Biochemist: The target is a bacterial transmembrane protein, or possibly one domain of it: MTGVAPEALAVLDFWFLLPDHPGHGTYRPEWFRKDAAFDATIRDRFGAAVEAALNTTLDAGPDEALLARILLLDQFTRNIFRDTPRAFTGDAQALGLAETLVGAGRDKNLSPFQRWFAYLPFEHGESLLDQERAVALFAGLRREMKTAAFDSAYDYAIRHREVIARFGRFPHRNAILGRASTPEEIEFLKQAGSSF

The starting binder is a nanobody: EVQLVESGGGLVQAGGSLRLSCAASGFTSSTFNSGWYRQAPGKQRVVVASIFADGSTDYPDSVKGRFTISRDNAKNTVYLQMNSLKPEDTAVYYCAKKRLPSGGGELHWGQGTQVTVSS

This is the structural model for those sequences.
């Protein structure tokens, strides 16, 4: 990748596997499973990169560099800082990078699984317009790929939008962020799947 | 200060058309996402049209083919053309806008305009 820093390539190779790996181009359960050993691996290999990304900005670069930074800010923070406010502190920057990729049509240069993660910052937003963008983008992936994995990705986008439409925010973040839950949110939080 | 002002609502007979406008002030950026939402009494506010910074649009099935969102960036105005109106389209219609690439920036709402479709 011309112009892509080695660290960014390491992030992508870790997350999506190298092209000659048998799992390359397939769904990985590790992406969405709570797993302390996987979290520890990310912390050990990429903890410094995550800290650097949280303390800097990136305005420009190749598509893959922007995607790697989205992963550090939006995904690896969730692995490393699980159940703390820090899990979410990268979300605003990750969303800006996602807006840059999608707003310029550059997301089309990424593979379908890479686009999945380029689009997750919209799904994580507590704004209805971010949610509408996520639903539209995952609908497009679903039409293109027509697999159980991308059907599920679209279903999660719909479910995230329903929560934001109902509450204006994600109730499962309230305790973590020190936000008082409403009675309606408390009842919602008793349901299976309320934290996705 | 960002302000959104909707206009163009009113009473119309079923099968008729209306065009809503949402004029914005305080937005100087050429890059934003916009949407039209509606809320019937006792119901949640729901999206009826979205237009994104790249010009792409999206609609729920309930209005697809009848409603068209468009924008005029020079006037900071977003429009909703509503054709073949039905009584179930009766609602308060809200404009929403978000400046980009602010990342997590605030979603701004207008005050709403009433649309009433009589049978």
């Amino acid at each position: 990748m011309t112009g892509v820093a080695p660290e960014a390539l390491a992030v992508l190779d870790f997350w999506f596997l190298l092209p000659d790996h048998p799992g390359h181009g397939t769904y990985r359960p590790e992406w969405f499973r709570k797993d302390a050993a996987f979290d520890a691996t990310i912390r050990d290999r990429f903890g410094a990169a995550v800290e650097a990304a949280l303390n800097t900005t990136l305005d420009a670069g190749p598509d893959e560099a922007l995607l790697a930074r989205i992963l550090l800010l939006d995904q690896f923070t969730r692995n490393i800082f699980r159940d703390t406010p820090r899990a979410f502190t990268g979300d605003a920057q990750a969303l800006g990078l996602a807006e840059t990729l999608v707003g310029a049509g550059r997301d089309k240069n990424l593979s379908p699984f890479q686009r999945w993660f380029a689009y997750l910052p919209f799904e994580h937003g507590e704004s209805l317009l971010d949610q509408e963008r996520a639903v539209a983008l995952f609908a497009g992936l679903r039409r293109e790929m027509k697999t159980a994995a991308f059907d599920s990705a679209y279903d999660y986008a719909i479910r995230h939008r329903e929560v934001i439409a109902r509450f204006g925010r994600f109730p499962h973040r309230n305790a973590i962020l020190g936000r008082a839950s409403t009675p309606e949110e408390i009842e919602f939080l008793k349901q299976a799947g309320s934290s996705f | 200060e960002v302000q959104l002002v909707e206009s163009g609502g009113g009473l119309v007979q079923a099968g008729g058309s209306l065009r809503l406008s949402c004029a914005a002030s305080g937005f100087t950026s050429s890059t934003f996402n916009s949407g039209w939402y509606r809320q019937a009494p006792g119901k949640q506010r729901v999206v009826v049209a979205s237009i994104f910074a790249d010009g792409s649009t999206d609609y729920p099935d309930s209005v697809k083919g009848r409603f068209t969102i468009s924008r005029d960036n020079a006037k900071n105005t977003v429009y909703l053309q509503m054709n073949s109106l039905k009584p179930e389209d009766t609602a308060v219609y809200y404009c929403a806008k978000k400046r980009l690439p602010s990342g997590g920036g605030e979603l701004h709402w207008g005050q709403g305009t009433q649309v009433t479709v009589s049978s």

Numbering runs sequentially along each chain, without an antibody scheme. Where do they meet?

Structural biologist: All structures and binding effects here are computed, with nothing measured. The site is mostly helical, centred on target residues 95–103 and 127–136. Target Leu128 and Leu129 offer hydrophobic surface amid charged side chains. The binder's Phe52 rests against target Glu132 and Arg133, while its Asp54 and Lys98 form salt bridges with Arg133 and Asp130, respectively.

Biochemist: What does Asn33Asp/Ser50Asp/Pro101Ala/Gly104Asn do to the binder? Asn33 lies against target Leu129, Ser50 grazes Leu129 and Glu132, Pro101 brushes Gly96 and Glu99, and Gly104 just reaches Leu95.

Structural biologist: This variant is predicted to bind worse, so the starting design remains the parent sequence. It cannot be placed reliably on the target, and no single mutation can be blamed.

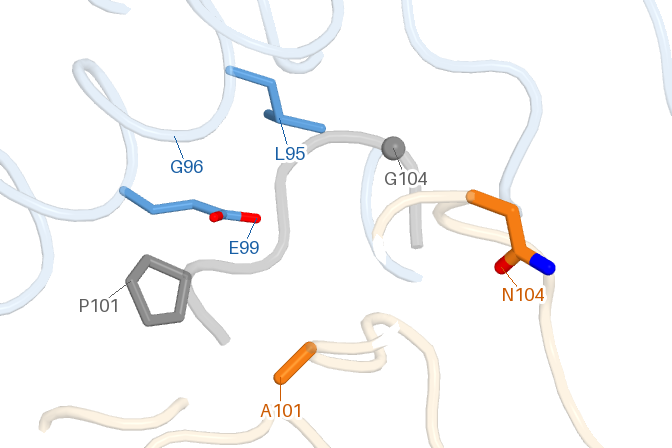
Gly104Asn and Pro101Ala are overlaid on the earlier pose near target Leu95, Gly96 and Glu99, with old side chains gray, new ones orange and target residues blue. Dashes in these pictures mark polar contacts in a single prediction; the text follows the consensus of the predictions, so the two can differ.

Biochemist: What about Ser50Phe alone, at that CDR2 serine skimming target Leu129 and Glu132?

Structural biologist: It is predicted to weaken binding and is dropped. No dependable binding arrangement emerges; perhaps a ring needs more room than this position offers.

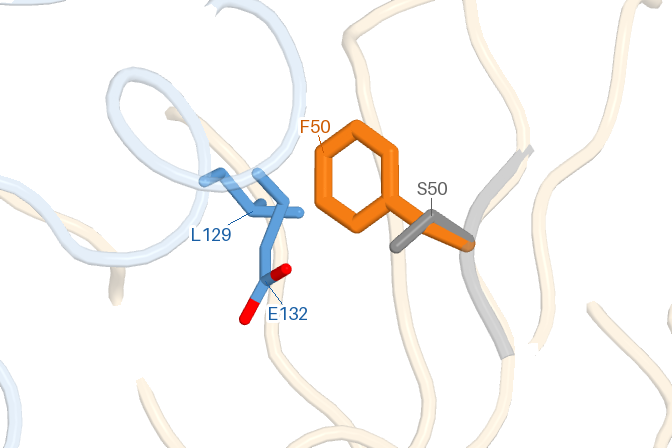
Ser50Phe is overlaid on the earlier pose beside target Leu129 and Glu132.

Biochemist: And Ala53Ser? That CDR2 alanine has no consistent contact with the target.

Structural biologist: The variant is predicted to bind far more tightly and becomes the parent sequence. Ser53 lightly touches target Gly103. A small hydroxyl may suit the nearby polar backbone, but so faint a contact does not explain so large a gain.

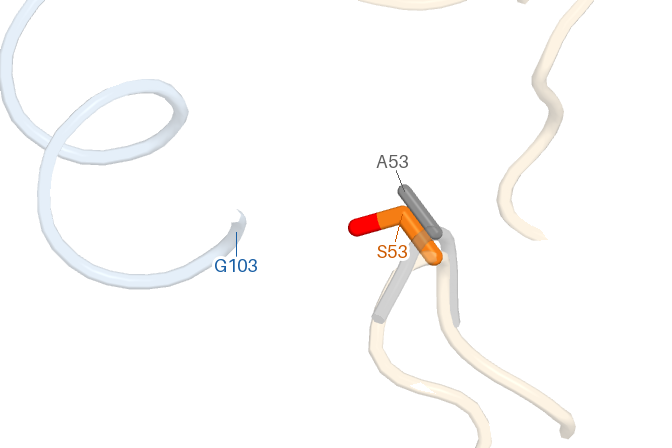
Ala53Ser is shown beside target Gly103.

Biochemist: In CDR3, Leu107 leans on target Leu129. How does Leu107Glu fare?

Structural biologist: It is predicted to strengthen binding and is kept. Glu107 still meets Leu129, now also rests against target Ser127, and hydrogen-bonds to Ser127 and the Leu129 backbone. Glutamate plausibly preserves some packing through its carbon stem while its carboxylate caps the start of the helix. Elsewhere, binder Tyr37 and Ala96 settle against Leu129 and Phe52 reaches target Ala136, while Lys98 loses its packing against Asp130 but keeps the salt bridge.

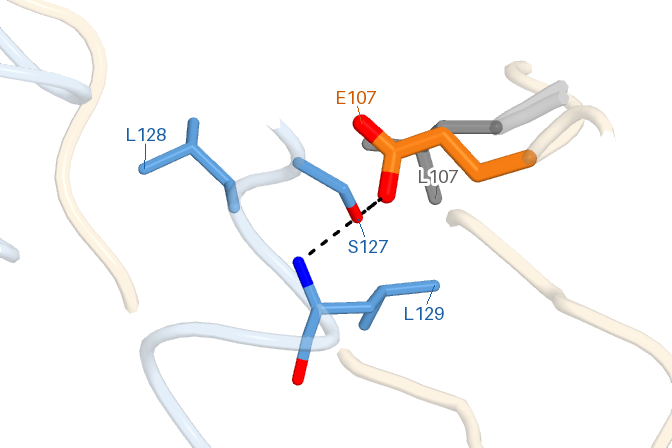
Leu107Glu is shown with target Ser127, Leu128 and Leu129.

Biochemist: What happens with Ser30Asn, at a CDR1 position that makes no lasting target contact?

Structural biologist: It is predicted to bind far worse, so Ser30 stays. The asparagine finds no steady partner either, but the binder shifts on the target. An effect on loop shape is possible, though the contacts give no explanation.

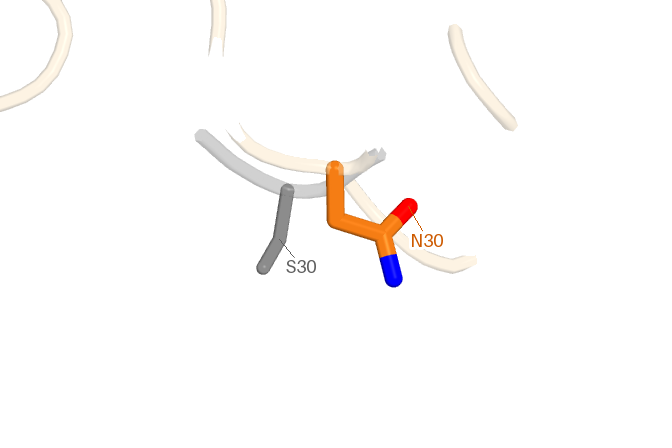
Ser30Asn is shown with no target residue close enough to draw.

Biochemist: Ser53Tyr replaces the serine that brushes target Gly103. What follows?

Structural biologist: The mutation is predicted to weaken binding greatly and is discarded. Yet Tyr53 presses against Gly103 and hydrogen-bonds to the backbones of target Glu99 and Gly103. Binder Ser56 also gains a hydrogen bond to target Arg133, and Lys98 regains its packing against Asp130. These additions do not explain the loss; accommodating the ring may cost more than they return.

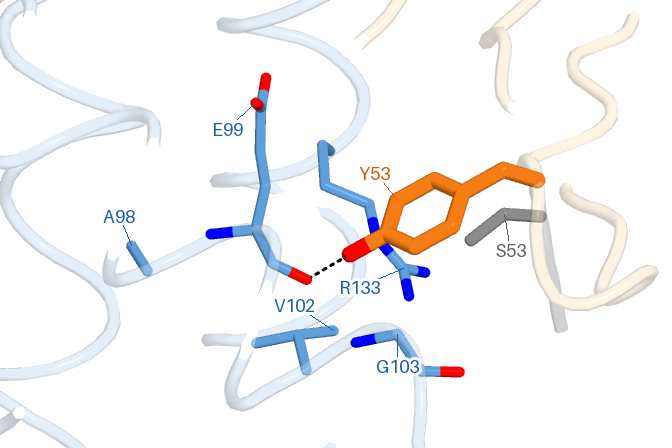
Ser53Tyr is shown with target Glu99, Gly103 and Arg133.

Biochemist: How about Phe32Tyr in CDR1? The phenylalanine has no regular partner on the target.

Structural biologist: Predicted binding is essentially unchanged, and the parent sequence keeps Phe32. Binder Lys98 again nestles against target Asp130, but Tyr32 does not engage the target, which probably leaves its hydroxyl little to contribute.

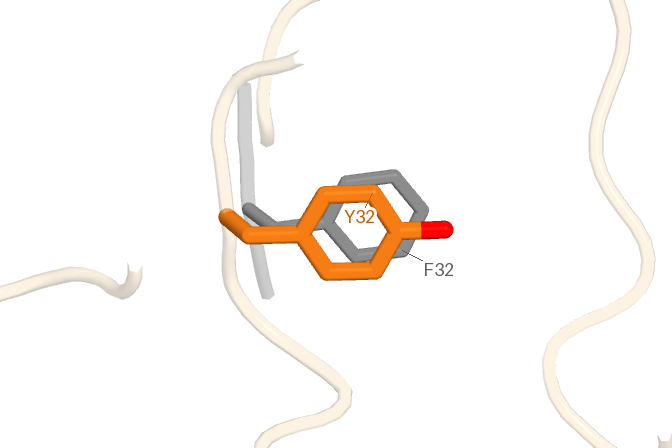
Phe32Tyr is shown with no target residue within drawing range.

Biochemist: Consider Phe52Gln/Lys98Val/Ser102Asp/Glu107Tyr. Phe52 covers target Glu132, Arg133 and Ala136, Lys98 pairs with Asp130, and Glu107 holds Ser127 and Leu129. Ser102, in CDR3, hydrogen-bonds to target Glu99 through both backbone and side chain.

Structural biologist: This variant is predicted to bind far more weakly and is set aside. Its placement is uncertain. Losing an aromatic contact and a salt bridge could hurt, as could putting an acid beside Glu99, but the effects cannot be separated.

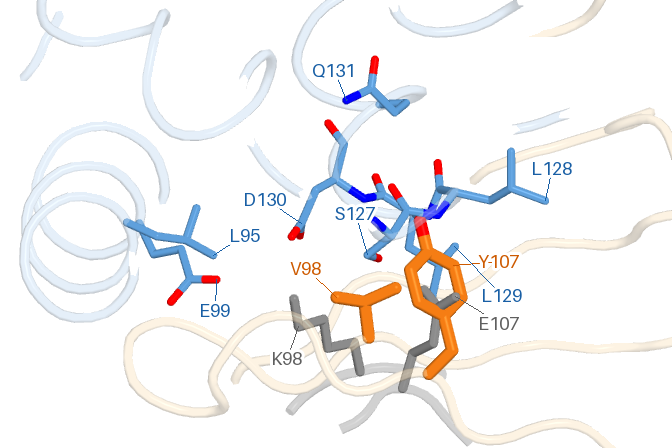
Glu107Tyr and Lys98Val are overlaid on the earlier pose near target Glu99, Ser127, Leu129 and Asp130.

Biochemist: Binder Ser50 now just grazes target Glu132. What does Ser50Tyr do?

Structural biologist: It is predicted to bind much worse, so serine remains. As with phenylalanine, no trustworthy pose emerges, which supports the inference that this spot is too cramped for a ring.

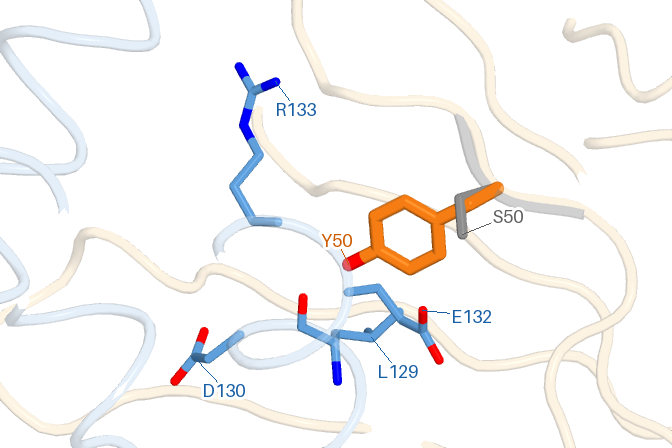
Ser50Tyr is overlaid on the earlier pose among target Leu129, Asp130, Glu132 and Arg133.

Biochemist: And Phe52His/Asp54Gln/Ser102Arg/Glu107Phe? These change the ring over target Glu132, Arg133 and Ala136, the salt bridge to Arg133, and the hydrogen bonds to Glu99, Ser127 and Leu129.

Structural biologist: Together they are predicted to weaken binding sharply, and none is retained. The new contacts cannot be read with confidence. Phenylalanine cannot reproduce glutamate's hydrogen bonds, and arginine may crowd binder position 102, though neither effect is isolated.

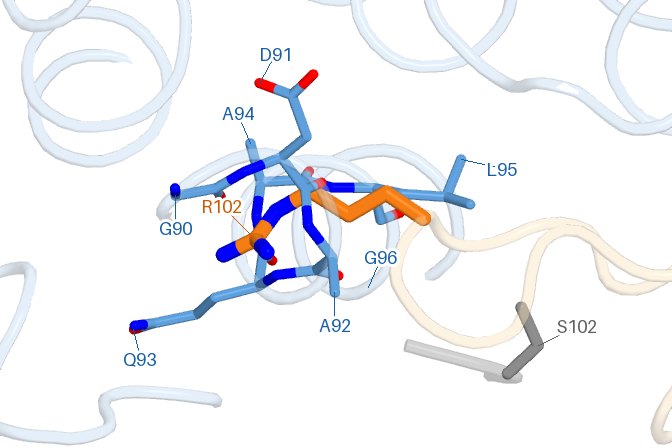
Ser102Arg is overlaid on the earlier pose beside target residues Gly90 through Gly96.

Biochemist: What about Asp54Gln/Lys97Ala/Ser102Tyr/Glu107Asp? Lys97 in CDR3 skims target Leu129, while Asp54 pairs with Arg133, Ser102 bonds to Glu99, and Glu107 to Ser127 and Leu129.

Structural biologist: The combination is predicted to bind far worse, leaving the parent sequence as it is. Its position on the target is unresolved. Aspartate keeps the charge at 107 but may fall short of its partners, and tyrosine may be too bulky at 102; any of the mutations could contribute.

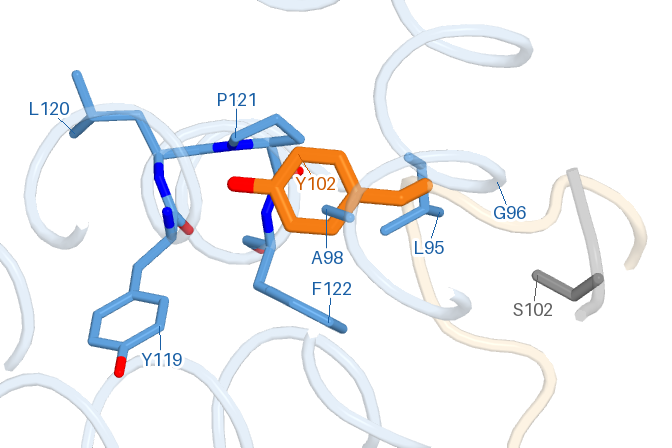
Ser102Tyr is overlaid on the earlier pose near target Leu95, Gly96, Tyr119 and Phe122.

Biochemist: Take Gly35Thr/Ser50Thr/Asp58Pro/Ser102Lys. Gly35 in CDR1 lightly touches target Leu129, Ser50 and Asp58 in CDR2 brush Glu132 and Ala136, respectively, and Ser102 bonds to Glu99.

Structural biologist: This set is predicted to bind much more weakly and is not carried forward. Without a reliable complex, I can only suggest that the larger side chains crowd the interface or that proline distorts the binder's backbone.

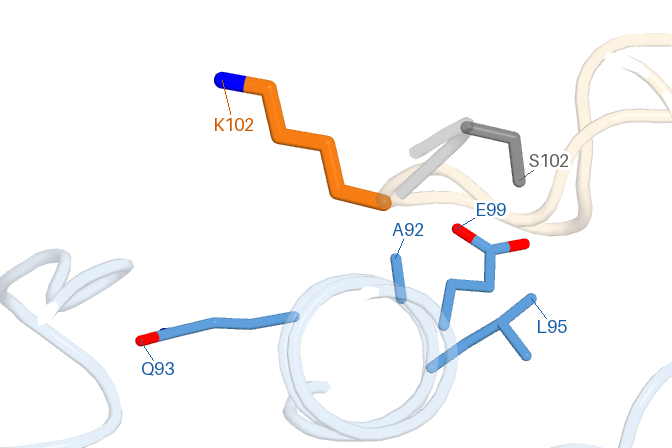
Ser102Lys is overlaid on the earlier pose near target Ala92, Gln93, Leu95 and Glu99.

Biochemist: What does Ser102Asn do by itself, changing only that partner of target Glu99?

Structural biologist: It is predicted to weaken binding severely, so Ser102 stays. Even this modest polar substitution leaves no convincing pose. Serine's short reach probably lets its hydroxyl and backbone engage Glu99 together. That fits the losses in variants carrying aspartate, arginine, tyrosine or lysine here, without proving their cause.

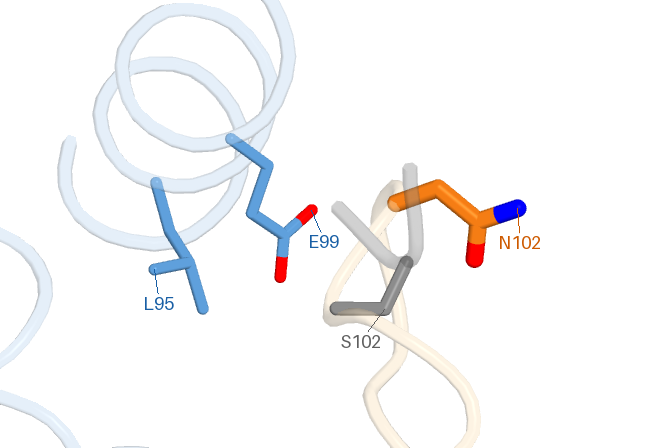
Ser102Asn is overlaid on the earlier pose beside target Leu95 and Glu99.

Biochemist: How does Thr31Asn/Phe32Tyr/Asn33Asp/Gly103Arg fare? In CDR1, Thr31 and Phe32 lack steady contacts, and Asn33 now grazes target Leu129 and Arg133. The binder's own Gly103, in CDR3, skims target Ala92, Gly96 and Glu99.

Structural biologist: It is predicted to bind better, and all four mutations enter the parent sequence. Asp33 forms a salt bridge with target Arg133, and Asn31 brushes target Gly103, while Tyr32 and Arg103 have no stable partners. Binder Ser53 gains a hydrogen bond to Arg133, Lys98 a salt bridge to Glu99, and Trp109 contact with Leu129. In exchange, binder Asp54 loses its bridge to Arg133, and Glu107 loses its packing against Ser127 and its bond to the Leu129 backbone.

The rearranged charge pairing may account for the gain, but no mutation earns the credit alone. Asn33Asp also appears in the first variant, which is predicted to bind worse, so its companions seem to matter.

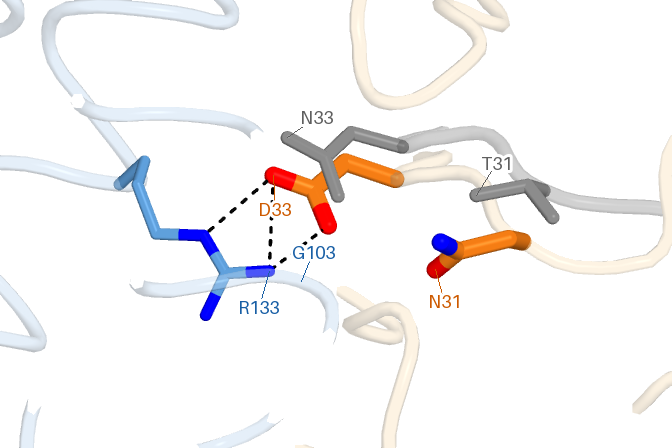
Asn33Asp and Thr31Asn are shown with target Gly103 and Arg133.

Biochemist: And Phe52Ser, where the ring lies across target Glu132, Arg133 and Ala136?

Structural biologist: That variant is predicted to bind far more weakly, so Phe52 is retained. No well-defined complex results. Serine presumably cannot cover the alanine and the carbon stems of those charged side chains. The variants with glutamine or histidine here are also consistent with a need for a large hydrophobic face.

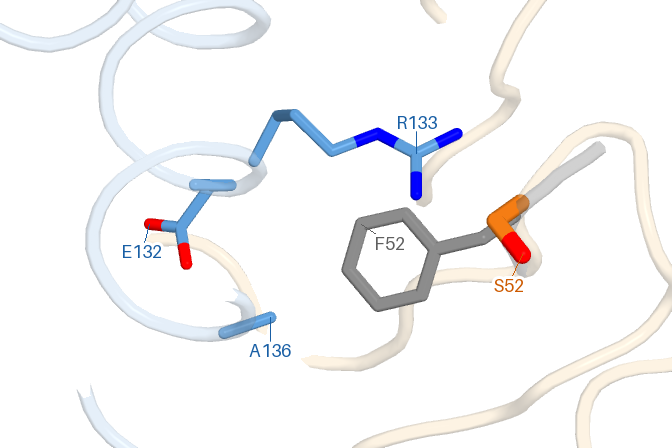
Phe52Ser is overlaid on the earlier pose against target Glu132, Arg133 and Ala136.

Biochemist: Binder Asp58 has no persistent target contact in this parent sequence. What does Asp58Arg do?

Structural biologist: It is predicted to strengthen binding and is adopted. Arg58 lies against target Ala136, although it also comes near the positive charge of target Arg143. The long side chain's added packing may outweigh that repulsion.

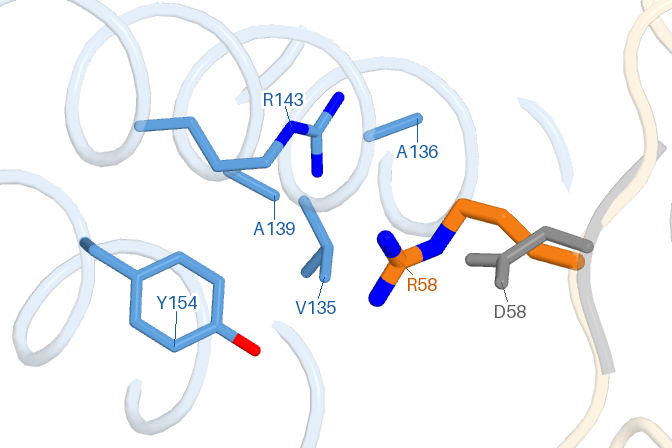
Asp58Arg is shown with target Val135, Ala136, Ala139, Arg143 and Tyr154.

Biochemist: Which design comes out best overall?

Structural biologist: The one carrying Thr31Asn/Phe32Tyr/Asn33Asp/Ala53Ser/Asp58Arg/Gly103Arg/Leu107Glu. It is predicted to bind far better than the start, with a confidently modelled interface.

Its sequence is: EVQLVESGGGLVQAGGSLRLSCAASGFTSSNYDSGWYRQAPGKQRVVVASIFSDGSTRYPDSVKGRFTISRDNAKNTVYLQMNSLKPEDTAVYYCAKKRLPSRGGEEHWGQGTQVTVSS

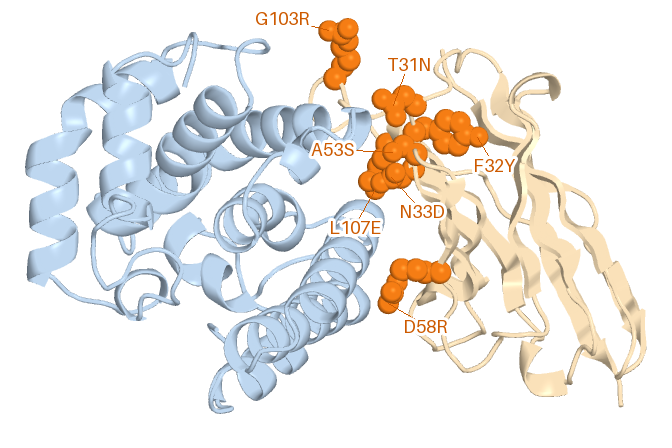
The final complex shows the target in pale blue and the binder in pale orange, with side chains that differ from the start as orange spheres.

Biochemist: What does this target want from a binder?

Structural biologist: The predictions favor hydrophobic cover combined with well-placed polar partners. Binder Phe52 supplies a ring over target Glu132, Arg133 and Ala136, while framework Tyr37 and Trp109, never varied here, cover target Leu128 and Leu129. A small serine at binder position 102 bonds to target Glu99, and Lys98 bridges Glu99 and Asp130. Binder Asp33 and Ser53 engage target Arg133, Glu107 bonds to target Ser127, and the long Arg58 reaches Ala136. Single mutations support the choices at 52, 53, 58, 102 and 107; the case for 33 and 98 rests on contacts and combined changes.

The predictions disfavor aromatic rings at binder position 50, tyrosine at 53, asparagine at 30, and the polar replacements tried for Phe52. Ser102 is best left alone, since every variant that enlarges it is predicted to bind far worse.